Shaping a minibinder against ImmA

An aromatic ring, a phenylalanine on one of the strands, sits amid the site considered here on the metallopeptidase ImmA from Bacillota. Around it lie greasy strand residues and a glycine-rich loop. The binder is a helical protein of 91 residues. Every structure and binding effect below is predicted by computation, and none is measured at the bench.

Target: MVKLSILTISDIVDSIKKSYDVRNLKELCRDLSIILMYSGMGKTENACKGFFLTHSKIKTITINTDLPELIQNIVLAHELGHAILHKNATSHLFHEFQLFDEVSTLEYEANIFAAEMLLDDDVVLEYLNENYSFFQVASKLNVPVELLDFKFKILKQKGYKLISPINTKNTFLKRDLGGDYYE

Starting binder: MDEEVTLDELIDANRAALKLMAKAYDEAGDSSDPEELERKINLAPVLIAVIEIILELMEKEGKEDTEEEIKELEKYAKELEEFIKEAEKKQ

Folding the sequences together gives this model.
Amino acid sequence: MVKLSILTISDIVDSIKKSYDVRNLKELCRDLSIILMYSGMGKTENACKGFFLTHSKIKTITINTDLPELIQNIVLAHELGHAILHKNATSHLFHEFQLFDEVSTLEYEANIFAAEMLLDDDVVLEYLNENYSFFQVASKLNVPVELLDFKFKILKQKGYKLISPINTKNTFLKRDLGGDYYE
Amino acid sequence: MDEEVTLDELIDANRAALKLMAKAYDEAGDSSDPEELERKINLAPVLIAVIEIILELMEKEGKEDTEEEIKELEKYAKELEEFIKEAEKKQ
């Protein structure tokens, strides 16, 4: 399997932002001919948060309405990552239920995509230049610390000298946000 | 039209999703294994969600030849709901 570099994913996101209005991800789905669907899928810690499906050239993203709206938008950005970066897979549902390292790689790439789509470099860097801590920046941006951790990975790859106090797992959107983490 | 996806095509896509998820659900196996039970507990609501999407799309389409499939889907959804209720009693 060919892994996508962080900088390649960043370039893809930059291209999307130049070609589309990405302020409303629901409208982006419409512009990309991706059918967006909503249904309750449970509130438990390990409940499915959403999934991307491609079948006979039909592309759909289904989002769990039992999640807070902020989390639904992050999940949508993540699933768009699958739709754009991993579109040659015949069905992502098959990969979602596998325990391979390849599944973890696809989730990592989708998380990088989501972080780059949702968080602007300049906004994050401005807060850091004002001496806000990592956790304060996440609070001011109103995002989970896990998403900001992926954004820090991107900024480090771009050459910024940054230190994240956490190490987020690739499967963070497959678990409750606020679950077990380690350093 | 060039951008349209027919309701039939969308229903078929969700039938394919349901088939894959149902296979994963059935392969989770005997409920005596806690890890497999947890997998089934997490899959059942997703299966129900996909069934509900299919039923809603079929209602929007309005075809009359779907009555038997609708009954089968409703029966499966009820079985999945019963499983979830029984699993919640053990928690």

The binder's first helix lies across the target's strands, while its second runs beside the loop around target M41. Each step makes substitutions in the working design, the best so far, and is compared with it.

1. What happens with V5→W + E9→V, near the binder's N terminus? The variant is expected to be a far weaker binder. V5 rests against target I35 and I58, whereas tryptophan finds no lasting contact. V9 still reaches I58, but binder A13 loses it. The bulky ring may not fit where valine does, though the two substitutions share the result.

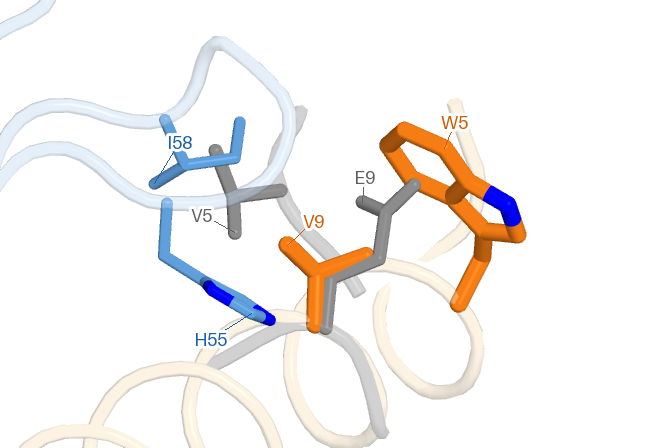
V5→W + E9→V near target H55 and I58, with the old binder laid onto the new pose; old side chains are gray, new ones orange and target residues blue. Only one of the repeated predictions is pictured each time, with dashes for its possible hydrogen bonds; the discussion ignores those that don't recur across predictions.

2. How about A13→V + E38→D, one in each of the first two helices? Predicted binding is about the same, so neither is kept. Valine adds target L53 to alanine's contacts with H55 and I58. The shorter aspartate gives up the hydrogen bond to target N46, and binder A17 and M21 lose target L53 and L93, respectively. Gains and losses may cancel.

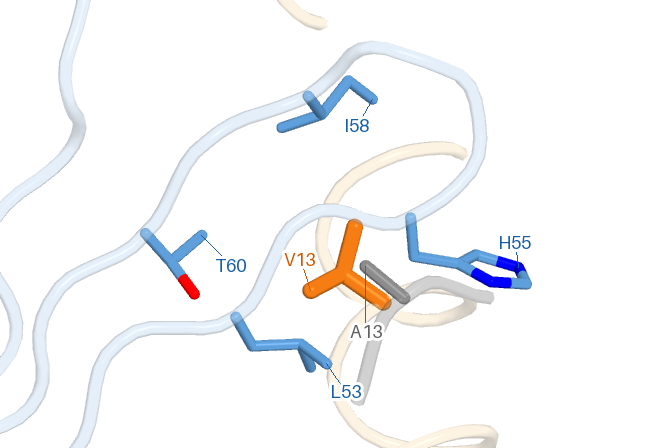
A13→V beside target L53, H55, I58 and T60.

3. What do L43→N + A49→I + I53→M do to the second helix? They are expected to reduce affinity sharply. No reliable placement of the binder emerges, so new contacts cannot be read. Previously, L43 meets target F97, A49 grazes the S39 to M41 stretch, and I53 lies against M37 and S39. Isoleucine at 49 could crowd that stretch, but this is only a guess.

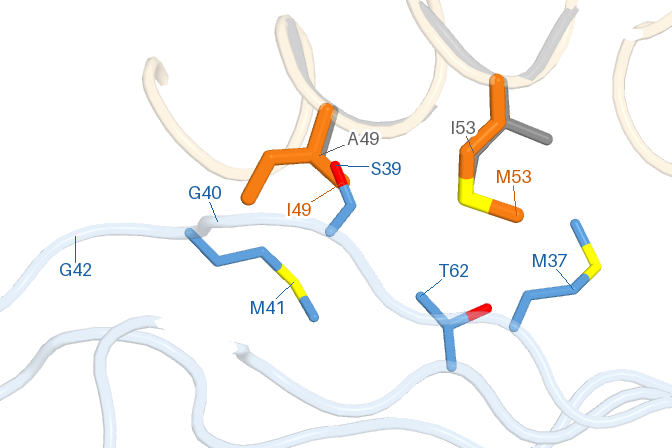
I53→M + A49→I laid onto the earlier design's pose, near target M37, S39, G40 and M41.

4. And A24→E, late in the first helix? This one is predicted to bind better and becomes the working design. Alanine leans on target F97, while the longer glutamate hydrogen-bonds to target H95. Binder L20 also picks up target L93, and binder V50 picks up F51. The benefit may come from the polar contact, the added packing or both.

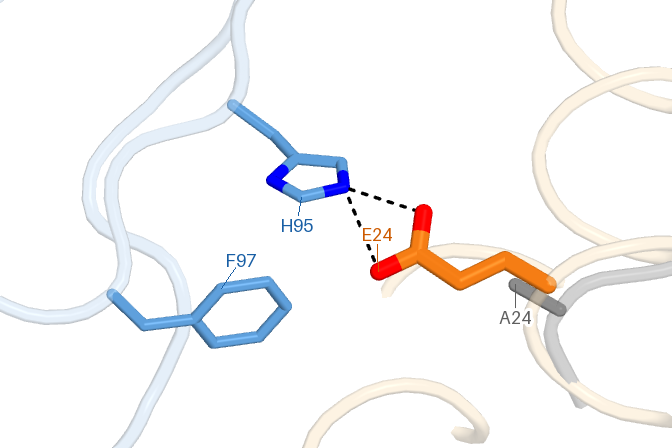
A24→E with target H95 and F97.

5. Where do A13→V + V46→T + A49→G lead? To a design that is superior by the score, so all three carry forward. V13 adds target I58 to H55. T46 keeps target C48 and trades F51 and F97 for M41. G49 makes a backbone hydrogen bond to target S39, plausibly because removing the methyl lets the helix approach. Binder N14 and P45 gain target M37 and G42, respectively, while A17 loses L53. No single substitution can claim the credit.

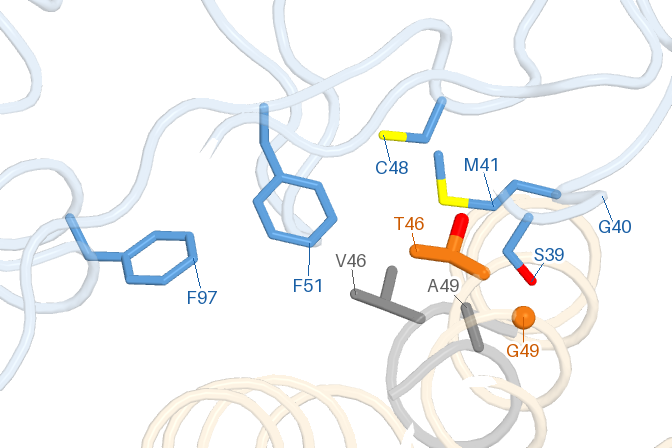
V46→T + A49→G among target S39, G40, M41, C48 and F51.

6. What follows from A17→K + L20→H + E24→R along the first helix? A weaker binder is expected. Lysine reaches well beyond alanine, lying on target F51 and L53 and hydrogen-bonding to T60 and T62. H20 keeps target F94 but loses L93. E24, by now resting against target G178, gives way to an arginine that bonds to that residue's backbone. The new hydrogen bonds may not repay the cost of stripping water from charged groups.

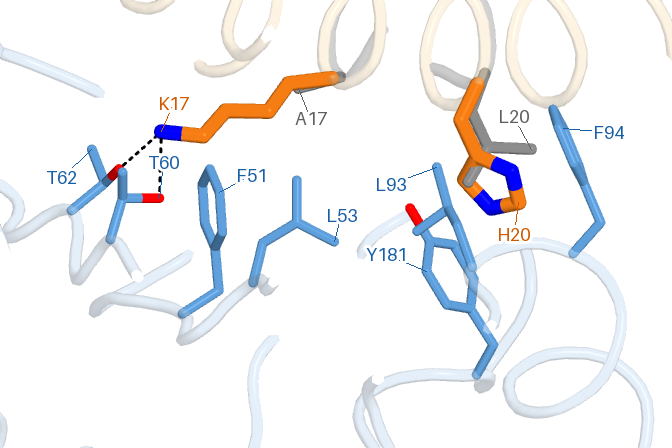
A17→K + L20→H near target F51, L53, T60, T62, L93 and F94.

7. What does L20→P do within that same helix? Expected affinity hardly moves, and leucine stays. Proline drops the contacts with target L93 and F94, while binder A17 gains F51. Since proline also tends to disturb helices, the tolerance is surprising and suggests that leucine's packing is dispensable.

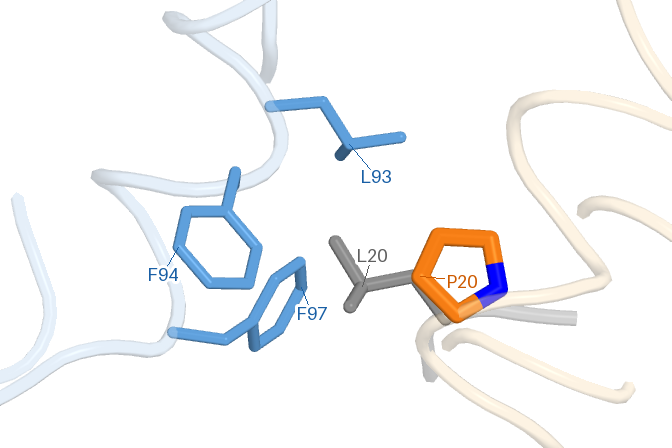
L20→P near target L93, F94 and F97.

8. How does L43→A fare in the second helix? It is level with the working design by the score and is not adopted. Leucine and alanine alike only brush target L177, so there seems to be little to lose.

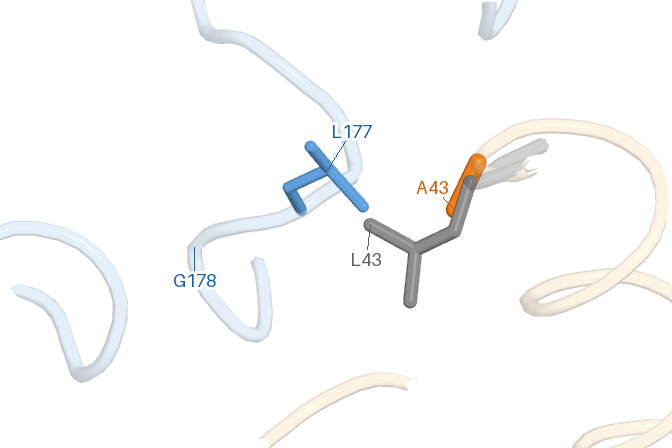
L43→A near target L177 and G178.

9. What about D2→Y + A16→V + L43→M, spread across the binder? Predicted binding is essentially unchanged, and none is retained. Tyrosine gives the previously unengaged N-terminal loop a contact with target S33. V16 sits on target H55 as alanine does, and M43 grazes R175 instead of L177. These appear to be peripheral adjustments.

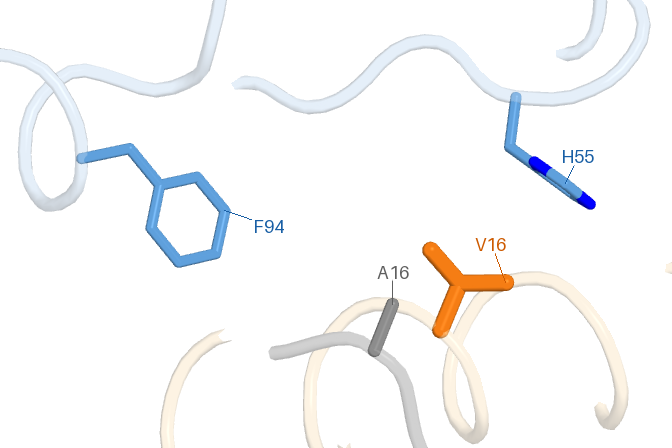
A16→V beside target H55 and F94.

10. What comes of N14→M in the first helix? Neither a stronger nor a weaker binder is expected, so asparagine remains. Both side chains lie against target M37. Methionine would seem a natural partner for another methionine, but it reaches nothing new.

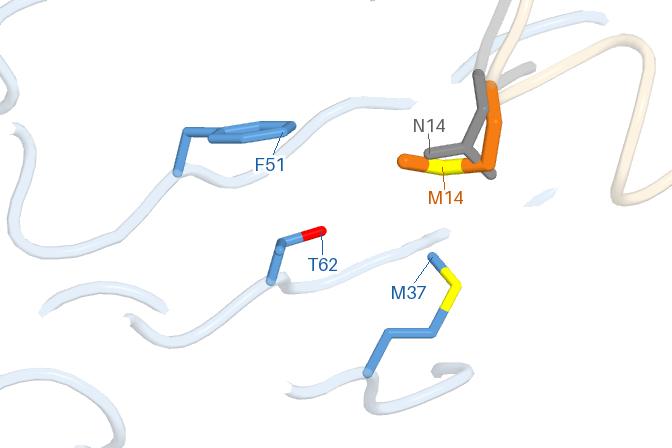
N14→M with target M37, F51 and T62.

11. And R39→Y, early in the second helix? The variant is predicted to bind about as well and is set aside. Arginine skims target G178, whereas tyrosine settles on F97. Binder L43 joins it there, and binder N42 hydrogen-bonds to target T44. The contacts do not explain why these additions bring no gain.

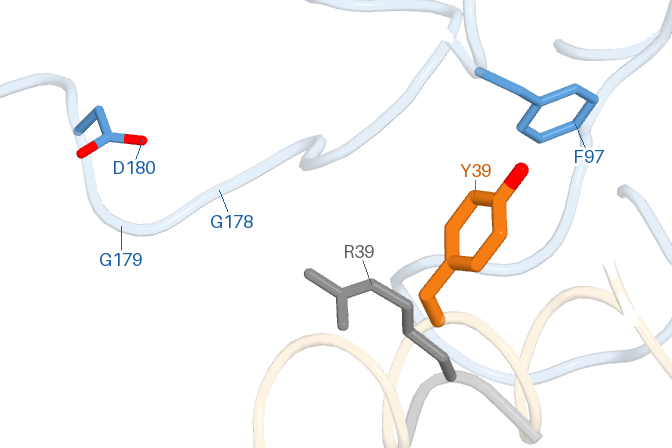
R39→Y near target F97, G178, G179 and D180.

12. What is the effect of L10→W in the first helix? It is far inferior by the score. Leucine spans target I35 and M37, but tryptophan holds only I35. With just one substitution, the lesson is clearer: this strand surface appears to suit a compact aliphatic side chain much better than a broad, rigid ring.

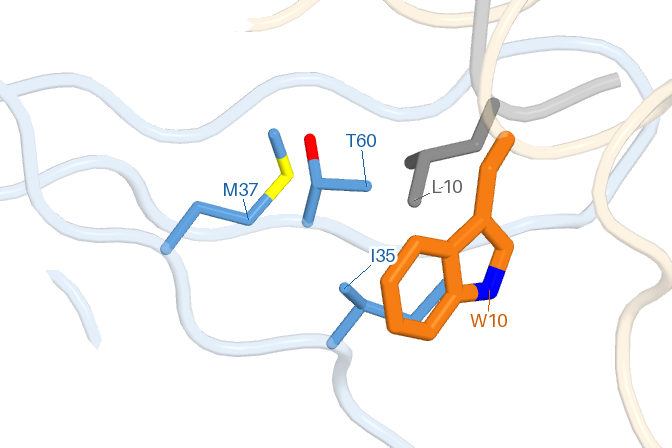
L10→W against target I35, M37 and T60.

13. What happens with L10→F + L20→W + P45→M? Together they are expected to reduce affinity greatly. F10 keeps target I35 and loses M37, just as tryptophan does. W20 keeps target F94 but loses L93, and M45 only skirts the loop where proline packs against target M41 and G42. New contacts from binder E38 and N42 to target N46 do not rescue it. Position 10 is a likely culprit, although the others may contribute.

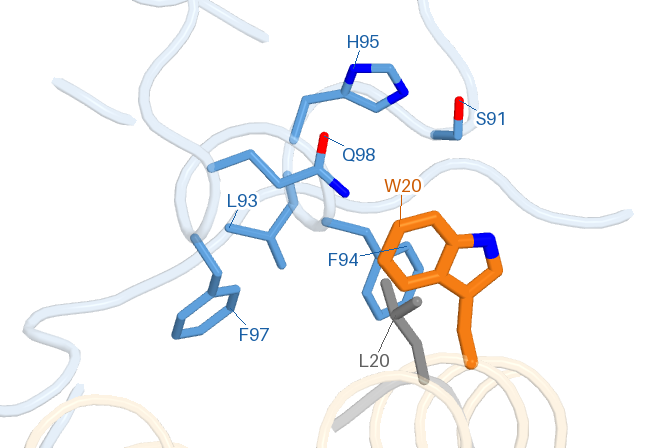
L20→W among target L93, F94, H95 and F97.

14. How do V5→L + R39→V + L43→M compare? The variant is predicted to bind worse. L5 retains valine's partners, target I35 and I58, V39 loses a faint contact with G178, and M43 reaches F97. Meanwhile the unchanged binder L10 loses target M37. Perhaps the longer residue at 5 displaces it, but the cause is not isolated.

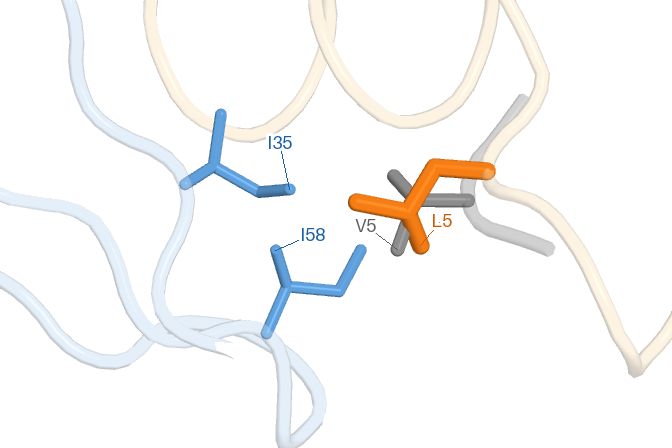
V5→L beside target I35 and I58.

15. What about M1→Q, at the very start of the chain? No real change in affinity is expected, and methionine stays. Neither residue holds on to the target, which fits an exposed terminus. Binder L43 gains target F97, with no evident benefit.

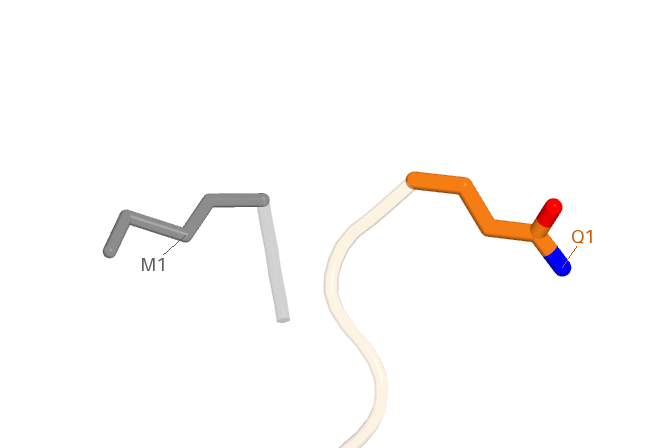
M1→Q, with the old binder laid onto the new pose and no target residue near enough to draw.

16. What do M21→F + P45→Y bring, one in each interface helix? They are expected to enhance affinity, and both enter the working design. M21 by now touches only target F51, while phenylalanine spans F51, L93 and F97. Y45 keeps proline's partners, target M41 and G42, and binder A17 gains F51. Binder N42 swaps packing on target N46 for hydrogen bonds to its backbone and to T44, while binder T46 loses M41. Filling the greasy cluster and removing a helical proline could both help, but they are not tested separately.

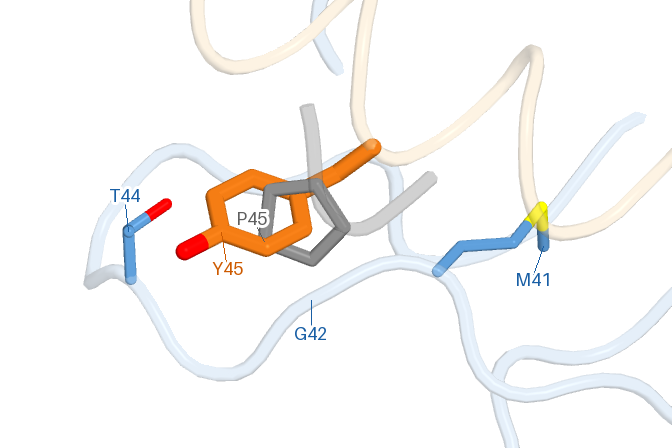
P45→Y beside target M41, G42 and T44.

17. Where do E38→I + E88→L, in the second and third helices, leave things? About even by the score, so neither is kept. Isoleucine still lies against target N46 but cannot make glutamate's hydrogen bond, and binder N42 regains packing there. L88 loses a glancing contact with target T44. As in step 2, the hydrogen bond from position 38 looks expendable.

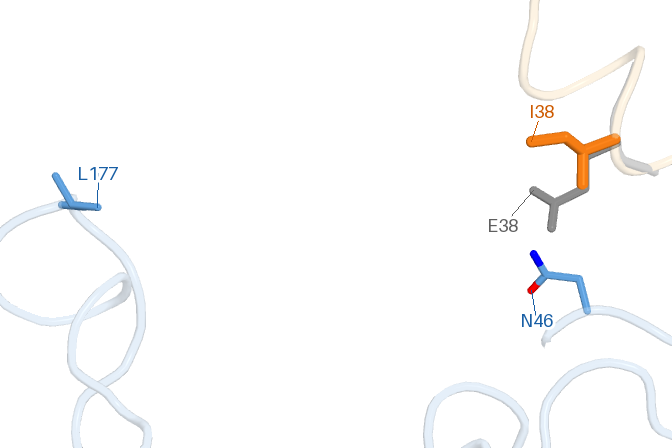
E38→I near target N46 and L177.

The best design overall comes from step 16 and carries A13→V + M21→F + A24→E + P45→Y + V46→T + A49→G. It is predicted to bind far better than the starting design, with a confidently modelled interface.

Final binder: MDEEVTLDELIDVNRAALKLFAKEYDEAGDSSDPEELERKINLAYTLIGVIEIILELMEKEGKEDTEEEIKELEKYAKELEEFIKEAEKKQ

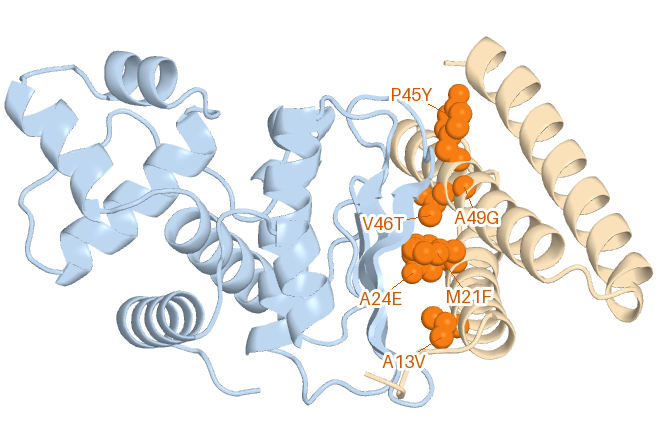
The whole final complex, with the target pale blue, the binder pale orange and side chains that differ from the start as orange spheres.

What, then, does this target want? The predictions favor compact aliphatic residues along its strands: binder V5 and L10 over target I35, I58 and M37, with V13 by H55 and I53 by M37 and S39. The best design puts an aromatic residue at binder 21, spanning target F51, L93 and F97, supported by A17 and V50. Beside the target's glycine-rich loop, it combines Y45, T46 and a tiny G49 with hydrogen bonds from N42, though the separate contributions of these residues are unknown. Glutamate at binder 24 is favored over alanine, even though its bond to target H95 does not persist.

Binder positions 1, 14, 20, 39 and 43 each accept a single substitution with little predicted effect. The clearest thing to avoid is an aromatic ring at binder 10. Bulk at 5 or 49 and positive charges at 17 and 24 are also suspect, on the weaker evidence of combined substitutions. Above all, the predictions favor keeping the fit against target I35 and M37 over simply adding contacts.